A nanobody against a Streptomyces barstar-domain protein

The surface covered by this nanobody lay mostly on the target's beta strands, where hydrophobic side chains sat among charged ones. Along its edges ran a proline-rich loop and a second loop carrying glycine and serine. The target was a barstar (barnase inhibitor) domain-containing protein from Streptomyces, and the sequence shown may be just one domain of it.

Target sequence: MQLPRYALAAYDPERSPYDDIWALCADAEQLFADQLPDEGATPDELVEPPVRLIGCSARGALRDALDAGGSDLGHGRVLRLGSMGQTLQYAVEGEVVAWIPSARGRGLVDLALDPWTVRPPRAAREVWETWWCGRPEERNGWARHGTAGRAHWLGVARVNGRRRSPDAGPGVSYHLDGRHITDEPAFYCALGEALNGPAGYFGRDLETLSECLRGGFGALAPFTLVWHDAHIARTCLGVTPRTDGRPPSFEELLDFVLRAGVEVVLA

Starting nanobody, 117 residues: QVQLVESGGGLVQAGGSLRLSCAASGIIVRINLMAWYRQDPGKQRALVARIYIDGGTKYDDSVKGRFTISRDNAKNTVHLQMNSLKPEDTAVYYCNAFDVRRWALYWGQGTQVTVSS

A model of the two together, with the target as the first chain:
Amino acid sequence: MQLPRYALAAYDPERSPYDDIWALCADAEQLFADQLPDEGATPDELVEPPVRLIGCSARGALRDALDAGGSDLGHGRVLRLGSMGQTLQYAVEGEVVAWIPSARGRGLVDLALDPWTVRPPRAAREVWETWWCGRPEERNGWARHGTAGRAHWLGVARVNGRRRSPDAGPGVSYHLDGRHITDEPAFYCALGEALNGPAGYFGRDLETLSECLRGGFGALAPFTLVWHDAHIARTCLGVTPRTDGRPPSFEELLDFVLRAGVEVVLA
Amino acid sequence: QVQLVESGGGLVQAGGSLRLSCAASGIIVRINLMAWYRQDPGKQRALVARIYIDGGTKYDDSVKGRFTISRDNAKNTVHLQMNSLKPEDTAVYYCNAFDVRRWALYWGQGTQVTVSS
């Protein structure tokens, strides 16, 4: 029996997507954005077929709509699952525009979903497979991924990552392993592990870091970061521009962290 | 294998009408949906209207009441009746069709609609 890798949840911006699951699906095709036709193709007239959710066991309102034979199959959110059925990360949102009987078994359907959100990169799939059997037990598992993969690691870790409960009290010194901090996502991956242990989470950008510093994410400020090999971040973060502006430099991250009441010792 | 051919575009004055047509040719299969998209320079294609094989329709809010999508399932043809045209309706309009059994999405070459003030 194949465990479902994806779920389709009802789209409701005011409710948790985990509360109204419409289908459990064995697999998905046409999901990822970083499969361009080829390097020589012109960018105009690009074809993006619907996402194919494969071997879906439909239920709830979706099952009712399929049984009625209607054209309004609804709007949904595609979730990537772990092997225990936990949600790792949401993938896309869109309209369910068609279905067919699935070759995967009697009573199963394949669903066509036309997304209105950006499709995940293939790098996200690599991260999802790493977390398939549960939370990673060792530090720096994120480091092998590129920038996009590390960003997706943080998205998975926000919900599924290690977090102390209750928070460790103020006044603790934490050791930040700087050996792999070559981009902004790497800083947050390493920070989460410094504070909360392997596959730990403590923010993914300045806004969410500020949220974490207010408590409930494993550590209470004020605390001290001992930043080992900080020269790597100084060199890399200051010279790695982003497409829609500049990422924070090493100095900007350091200034933000210091202003938030976190003491930093460069080692 | 399936080709979509649009027709009916052109230049029209504000307040006028155009009827776009799109015919599917090639090996004919059951096409689950057909649609019209528009594309402005430098932007992604945006849905204007969609019609399913059972006659269900969906419209972008900006065209509701002015545009009507219809299809002839026997001829695999979709039409867009565009009434009360405005200068902001000026765009390239693309016909689109999805064949769920082949999991294939087809696009036409586009037809220019220009609405002068």

Residues are numbered sequentially along each chain, with no antibody numbering scheme. All structures and binding effects described here were computed, and none was measured. At each step, a script made one or two changes to the best design so far, called the baseline, which at first was the starting nanobody.

Step 1. Compared with the baseline, the binder carrying Tyr52Ser and Trp103Tyr showed a large loss of predicted affinity. In CDR2, Tyr52 had hydrogen-bonded to the target's Glu95 and rested against its Val97. In CDR3, Trp103 had hydrogen-bonded to the backbone of target Pro50 while contacting Arg52, Ile100, Leu111 and Ala112. The variant could not be placed reliably on the target. Both replacements were smaller, so either might have left a gap, and the pair was dropped.

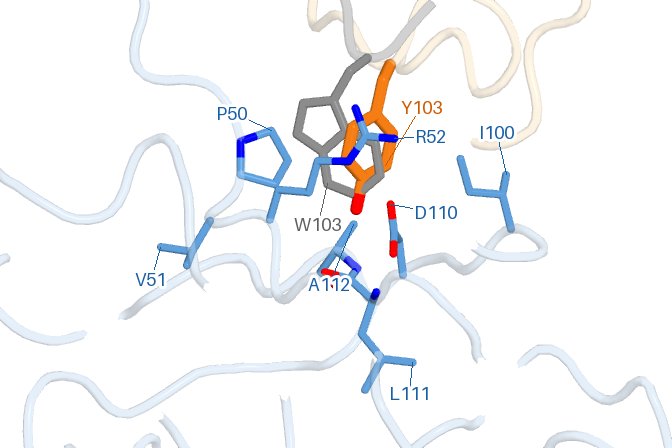
Trp103Tyr is overlaid on the earlier pose near target Pro50, Arg52 and Ile100, with the old side chain gray, the new one orange and target residues blue. These views use one predicted model apiece and draw its polar contacts as dashes; the text goes by what most predictions agree on, which may be fewer bonds.

Step 2. Taken together, Leu33Tyr and Phe98Leu were predicted to make the binder hold the target less tightly than the baseline. Leu33 in CDR1 had touched target Val97, and Phe98 in CDR3 had lain against target Pro50 and Ala112. No dependable pose emerged. Tyrosine may have crowded the first spot, or leucine underfilled the second, but the two effects could not be separated. Neither change was kept.

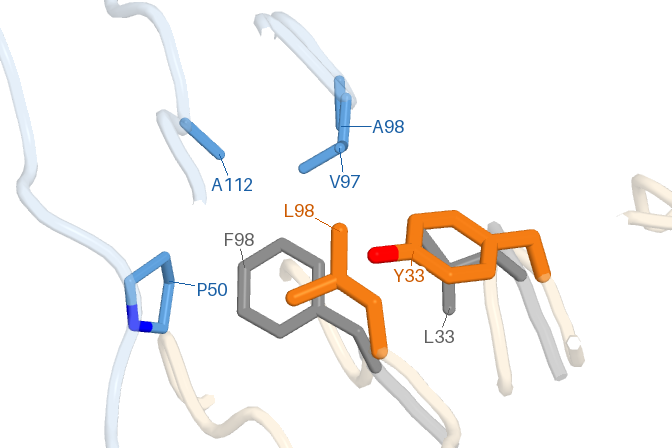
Phe98Leu and Leu33Tyr are shown with target Pro50, Val97, Ala98 and Ala112.

Step 3. The Leu105Met variant probably bound worse, according to the model. This CDR3 leucine had contacted target Pro49, whereas the longer, more flexible methionine reached Pro50 and Asp114, and the whole binder shifted. Its Lys58 gained a salt bridge to target Asp72, but its Tyr52 came away from Val97. The rearrangement may have cost more than it returned, and the baseline stood.

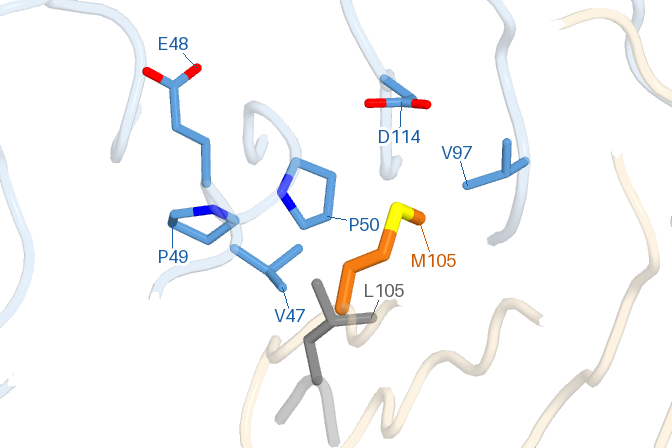
Leu105Met is shown with target Pro49, Pro50, Val97 and Asp114.

Step 4. With Asp54Tyr and Trp103His, computed affinity fell far below the baseline. Asp54 in CDR2 had sat against target Ser71, and Trp103 had spanned the patch between target Pro50 and Ala112. The model found no convincing placement for the variant. Histidine offers much less hydrophobic surface than tryptophan, although a bulky tyrosine beside the serine loop could also have contributed. Both were discarded.

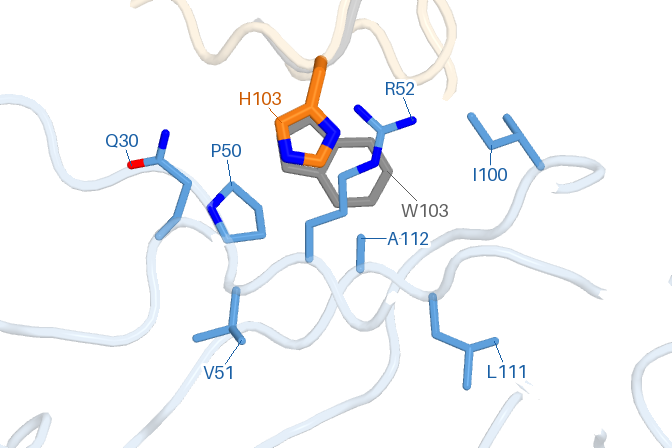
Trp103His is overlaid on the earlier pose among target Pro50, Arg52, Ile100, Leu111 and Ala112.

Step 5. On its own, Arg50Met was expected to bind far less tightly than the baseline. The CDR2 arginine had formed salt bridges with two target acids, Glu95 and Asp114. Methionine is also long, but it has no charge to pair with either, and the variant had no reliable pose. The positive charge therefore seemed central to this part of the interface, and Arg50 stayed.

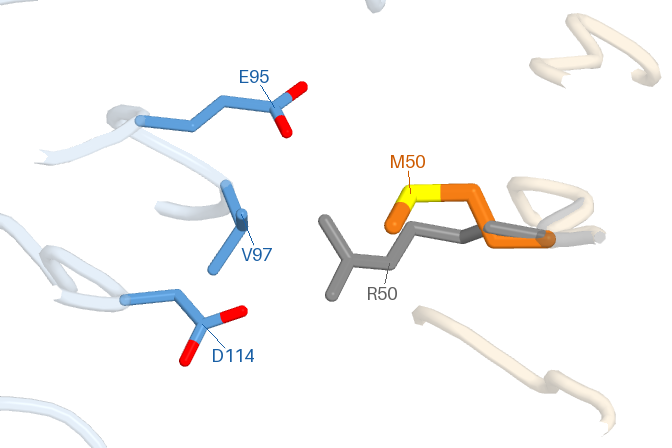
Arg50Met is overlaid on the earlier pose beside target Glu95, Val97 and Asp114.

Step 6. The variant combining Tyr52Arg and Lys58Gly probably bound much worse, by the prediction. Both original CDR2 residues had engaged target Glu95, the tyrosine through a hydrogen bond and the lysine through a salt bridge. An arginine might in principle have served that acid, but it lacked the ring that had covered target Val97, and glycine had no side chain to offer. The pose became uncertain, and the pair was set aside.

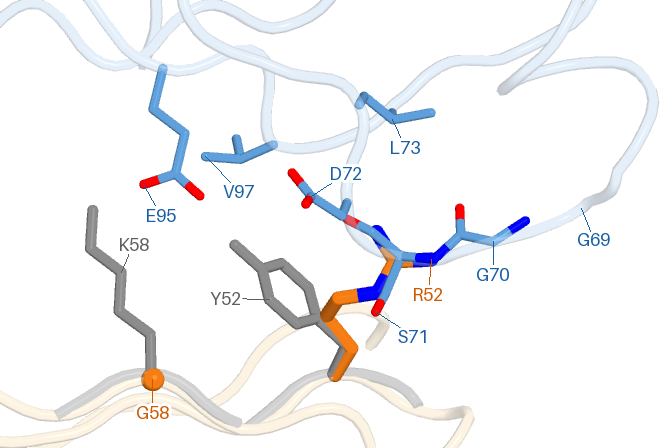
Tyr52Arg and Lys58Gly are overlaid on the earlier pose near target Ser71, Asp72, Glu95 and Val97.

Step 7. Relative to the baseline, the binder carrying Arg101Phe and Trp103Tyr showed a steep drop in modelled affinity. Arg101 in CDR3 had only grazed target Ile100, while Trp103 had been deeply involved in the interface. Again there was no trustworthy pose. Suspicion fell on the loss of tryptophan, shared with steps 1 and 4, though each of those variants also carried a second change. The baseline was retained.

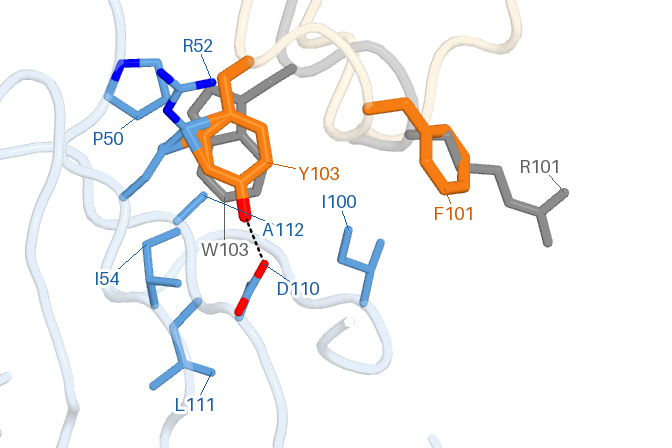
Trp103Tyr and Arg101Phe are shown with target Pro50, Arg52, Ile100, Leu111 and Ala112.

Step 8. Taken alone, Lys58Arg was predicted to bind about as tightly as the baseline. Arginine preserved the lysine's salt bridge to target Glu95, added another to Asp72 and hydrogen-bonded to His75. These extra polar contacts brought no clear benefit, perhaps because they only replaced interactions with water. Either positive side chain seemed acceptable, and lysine remained.

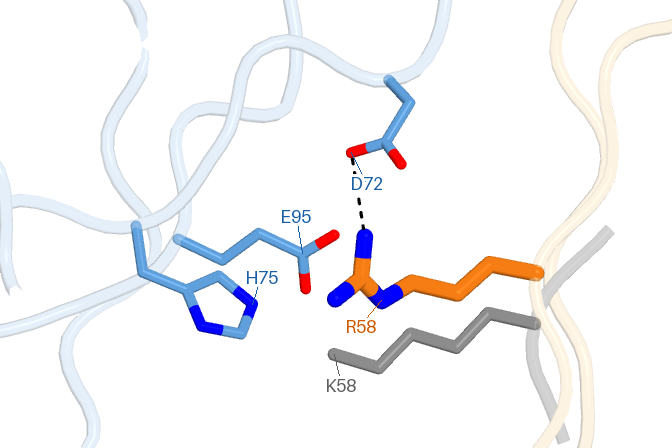
Lys58Arg is shown with target Asp72, His75 and Glu95.

Step 9. The Asn32Leu variant probably bound better, according to the model. Asn32 in CDR1 had touched target Ala98, yet leucine made no lasting contact with the target, and the binder's Trp103 lost its contact with target Ile100. The contacts did not explain the gain. Leucine may have influenced the shape of its own loop, but that was only a guess. This variant became the baseline.

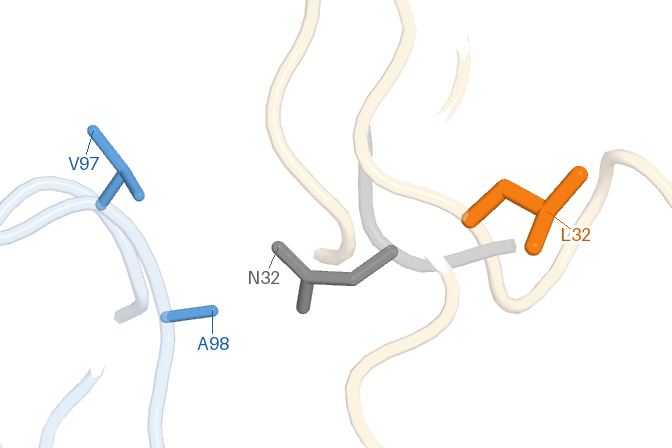
Asn32Leu is shown with target Val97 and Ala98.

Step 10. Against the new baseline, the binder carrying Phe98Tyr showed a large loss of computed affinity. Phenylalanine had contacted both Pro50 and Ala112 of the target, and tyrosine kept only Pro50. The binder's Trp103 picked up target Asp110 but gave up its hydrogen bond to the Pro50 backbone. One added hydroxyl was apparently too much for this snug, nonpolar spot and disturbed the nearby tryptophan. Phe98 was kept.

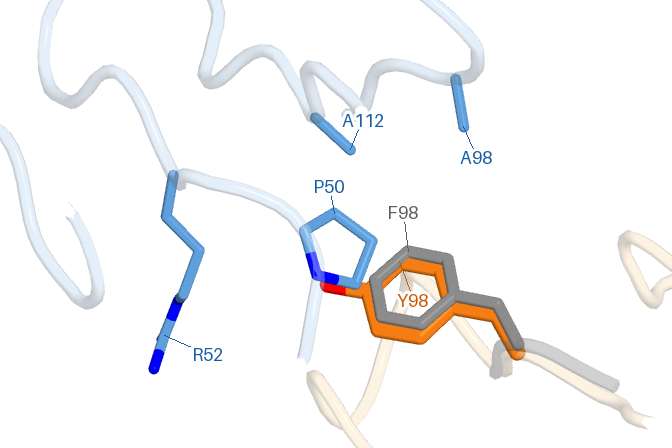
Phe98Tyr is shown with target Pro50, Arg52, Ala98 and Ala112.

Step 11. As a pair, Ile53Thr and Asp54Thr were expected to bind about as well as the baseline. In CDR2, Ile53 had merely brushed target Ala98, and its replacement made no persistent contact. Asp54, which in this baseline hydrogen-bonded to the backbone of target Ser71, gave way to a threonine that also bonded to that serine. The binder's Leu105 lost touch with target Val47. One small polar residue seemed able to stand in for another, but the pair was not adopted.

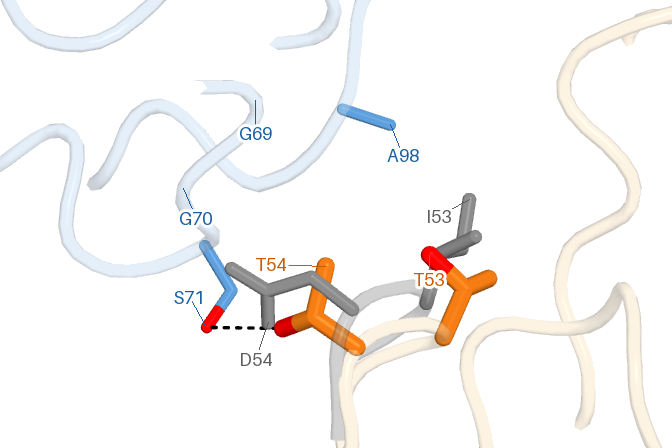
Asp54Thr and Ile53Thr are shown with target Gly70, Ser71 and Ala98.

Step 12. The Trp103Ala variant probably bound far worse, the model indicated. A methyl group could neither supply the hydrogen bond to the target's Pro50 backbone nor cover its Arg52, Leu111 and Ala112, and no credible pose was found. This step tested the position alone, supporting the idea that the large indole ring anchored CDR3. Trp103 stayed.

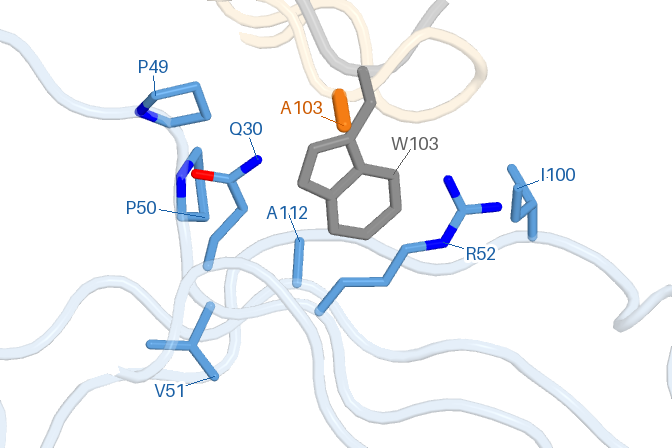
Trp103Ala is overlaid on the earlier pose among target Pro50, Arg52, Ile100 and Ala112.

Step 13. Compared with the baseline, the binder carrying Ile28Leu and Leu105Gln showed essentially no change in predicted affinity. Position 28 in CDR1 had no stable target contact with either residue. Leu105 had leaned on target Val47, and glutamine instead hydrogen-bonded to that residue's backbone. The binder's Arg50 also gained contact with target Val97, and its Lys58 a hydrogen bond to His75. Position 105 appeared to tolerate a polar side chain, but neither change was carried forward.

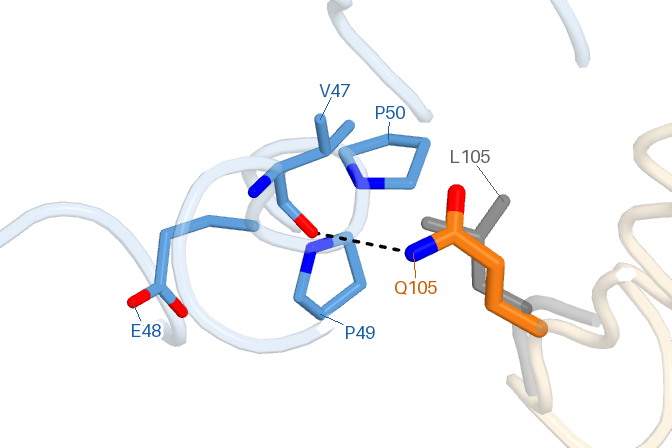
Leu105Gln is shown with target Val47, Glu48, Pro49 and Pro50.

Step 14. By itself, Val100Thr was predicted to bind far less tightly than the baseline. This CDR3 valine had nestled against target Ala98, Trp99 and Ile100. Threonine held on to Ile100 alone, and the binder moved. The two side chains have nearly the same shape, so the likely problem was a hydroxyl where the hydrophobic strand surface suited a methyl. Valine was retained.

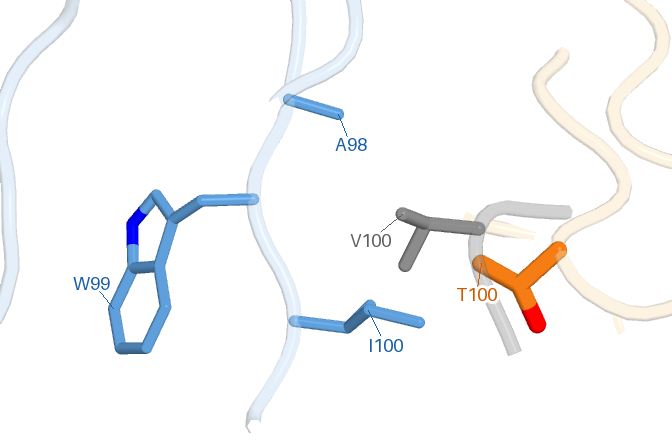
Val100Thr is shown with target Ala98, Trp99 and Ile100.

Step 15. The variant with Ile28Asp and Leu105Met probably bound better, by the computation. Asp28, like the isoleucine, had no regular contact with the target. Met105 traded the leucine's contact with target Val47 for Pro49 and Pro50. In the binder's framework, Gln44 now met target Pro43, and Arg45 formed a salt bridge with target Asp44. Methionine had fared worse in step 3, without Leu32 or Asp28, so its effect may have depended on context, and it could not be credited alone. Both changes entered the baseline.

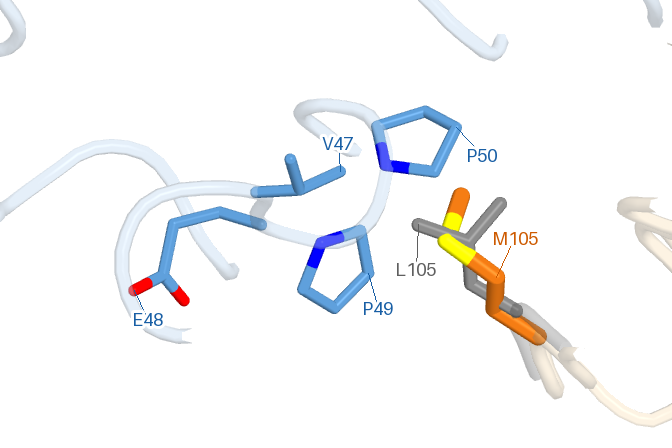
Leu105Met is shown beside the target loop of Val47, Glu48, Pro49 and Pro50.

Step 16. Relative to that baseline, the binder carrying Gly56Ser showed about the same modelled affinity. Neither residue at this CDR2 position made sustained contact with the target. The contacts from binder Gln44 and Arg45 to target Pro43 and Asp44 disappeared at no clear cost, which suggested that they contributed little. Glycine was left in place.

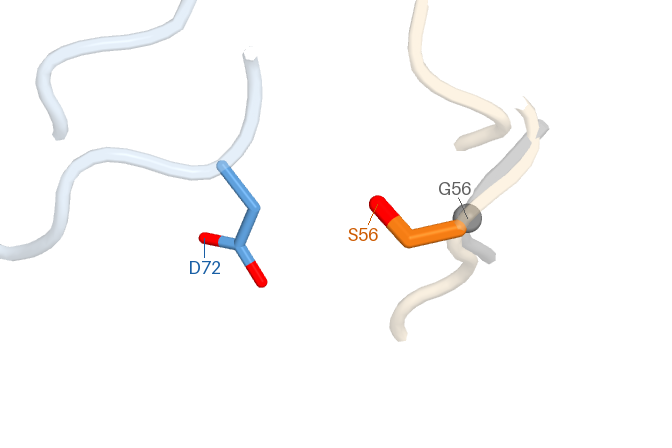
Gly56Ser is shown with target Asp72.

The best design overall was the one from step 15, carrying Ile28Asp, Asn32Leu and Leu105Met. It was predicted to bind far better than the starting nanobody, with moderate confidence in its modelled interface.

Final nanobody: QVQLVESGGGLVQAGGSLRLSCAASGIDVRILLMAWYRQDPGKQRALVARIYIDGGTKYDDSVKGRFTISRDNAKNTVHLQMNSLKPEDTAVYYCNAFDVRRWAMYWGQGTQVTVSS

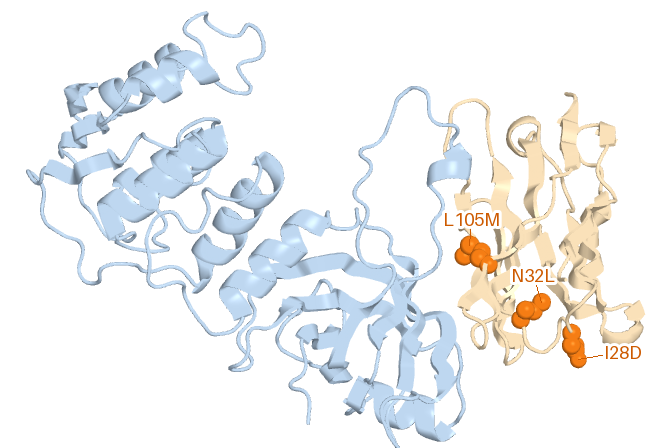
The final complex is shown with the target pale blue, the binder pale orange and the side chains that differ from the start as orange spheres.

For this target, the predictions favored a hydrophobic CDR3 beside a positively charged CDR2. In CDR3, that meant tryptophan at 103 to cover target Arg52 and Ala112 and bond to the Pro50 backbone, phenylalanine at 98 against target Pro50 and Ala112, and valine at 100 on the target strand from Ala98 to Ile100. In CDR2, it meant arginine at 50 for target Glu95 and Asp114, with lysine or arginine at 58. Binder Tyr52 and Leu33, both on target Val97, looked worth keeping, though neither was changed alone.

The predictions left more freedom at the edges. They favored leucine at binder position 32 and the combination of Asp28 with Met105, and they tolerated aspartate or threonine at 54 and glycine or serine at 56. They argued against shrinking the binder's Trp103, neutralizing its Arg50, or putting a hydroxyl on the nonpolar side chains at 98 and 100.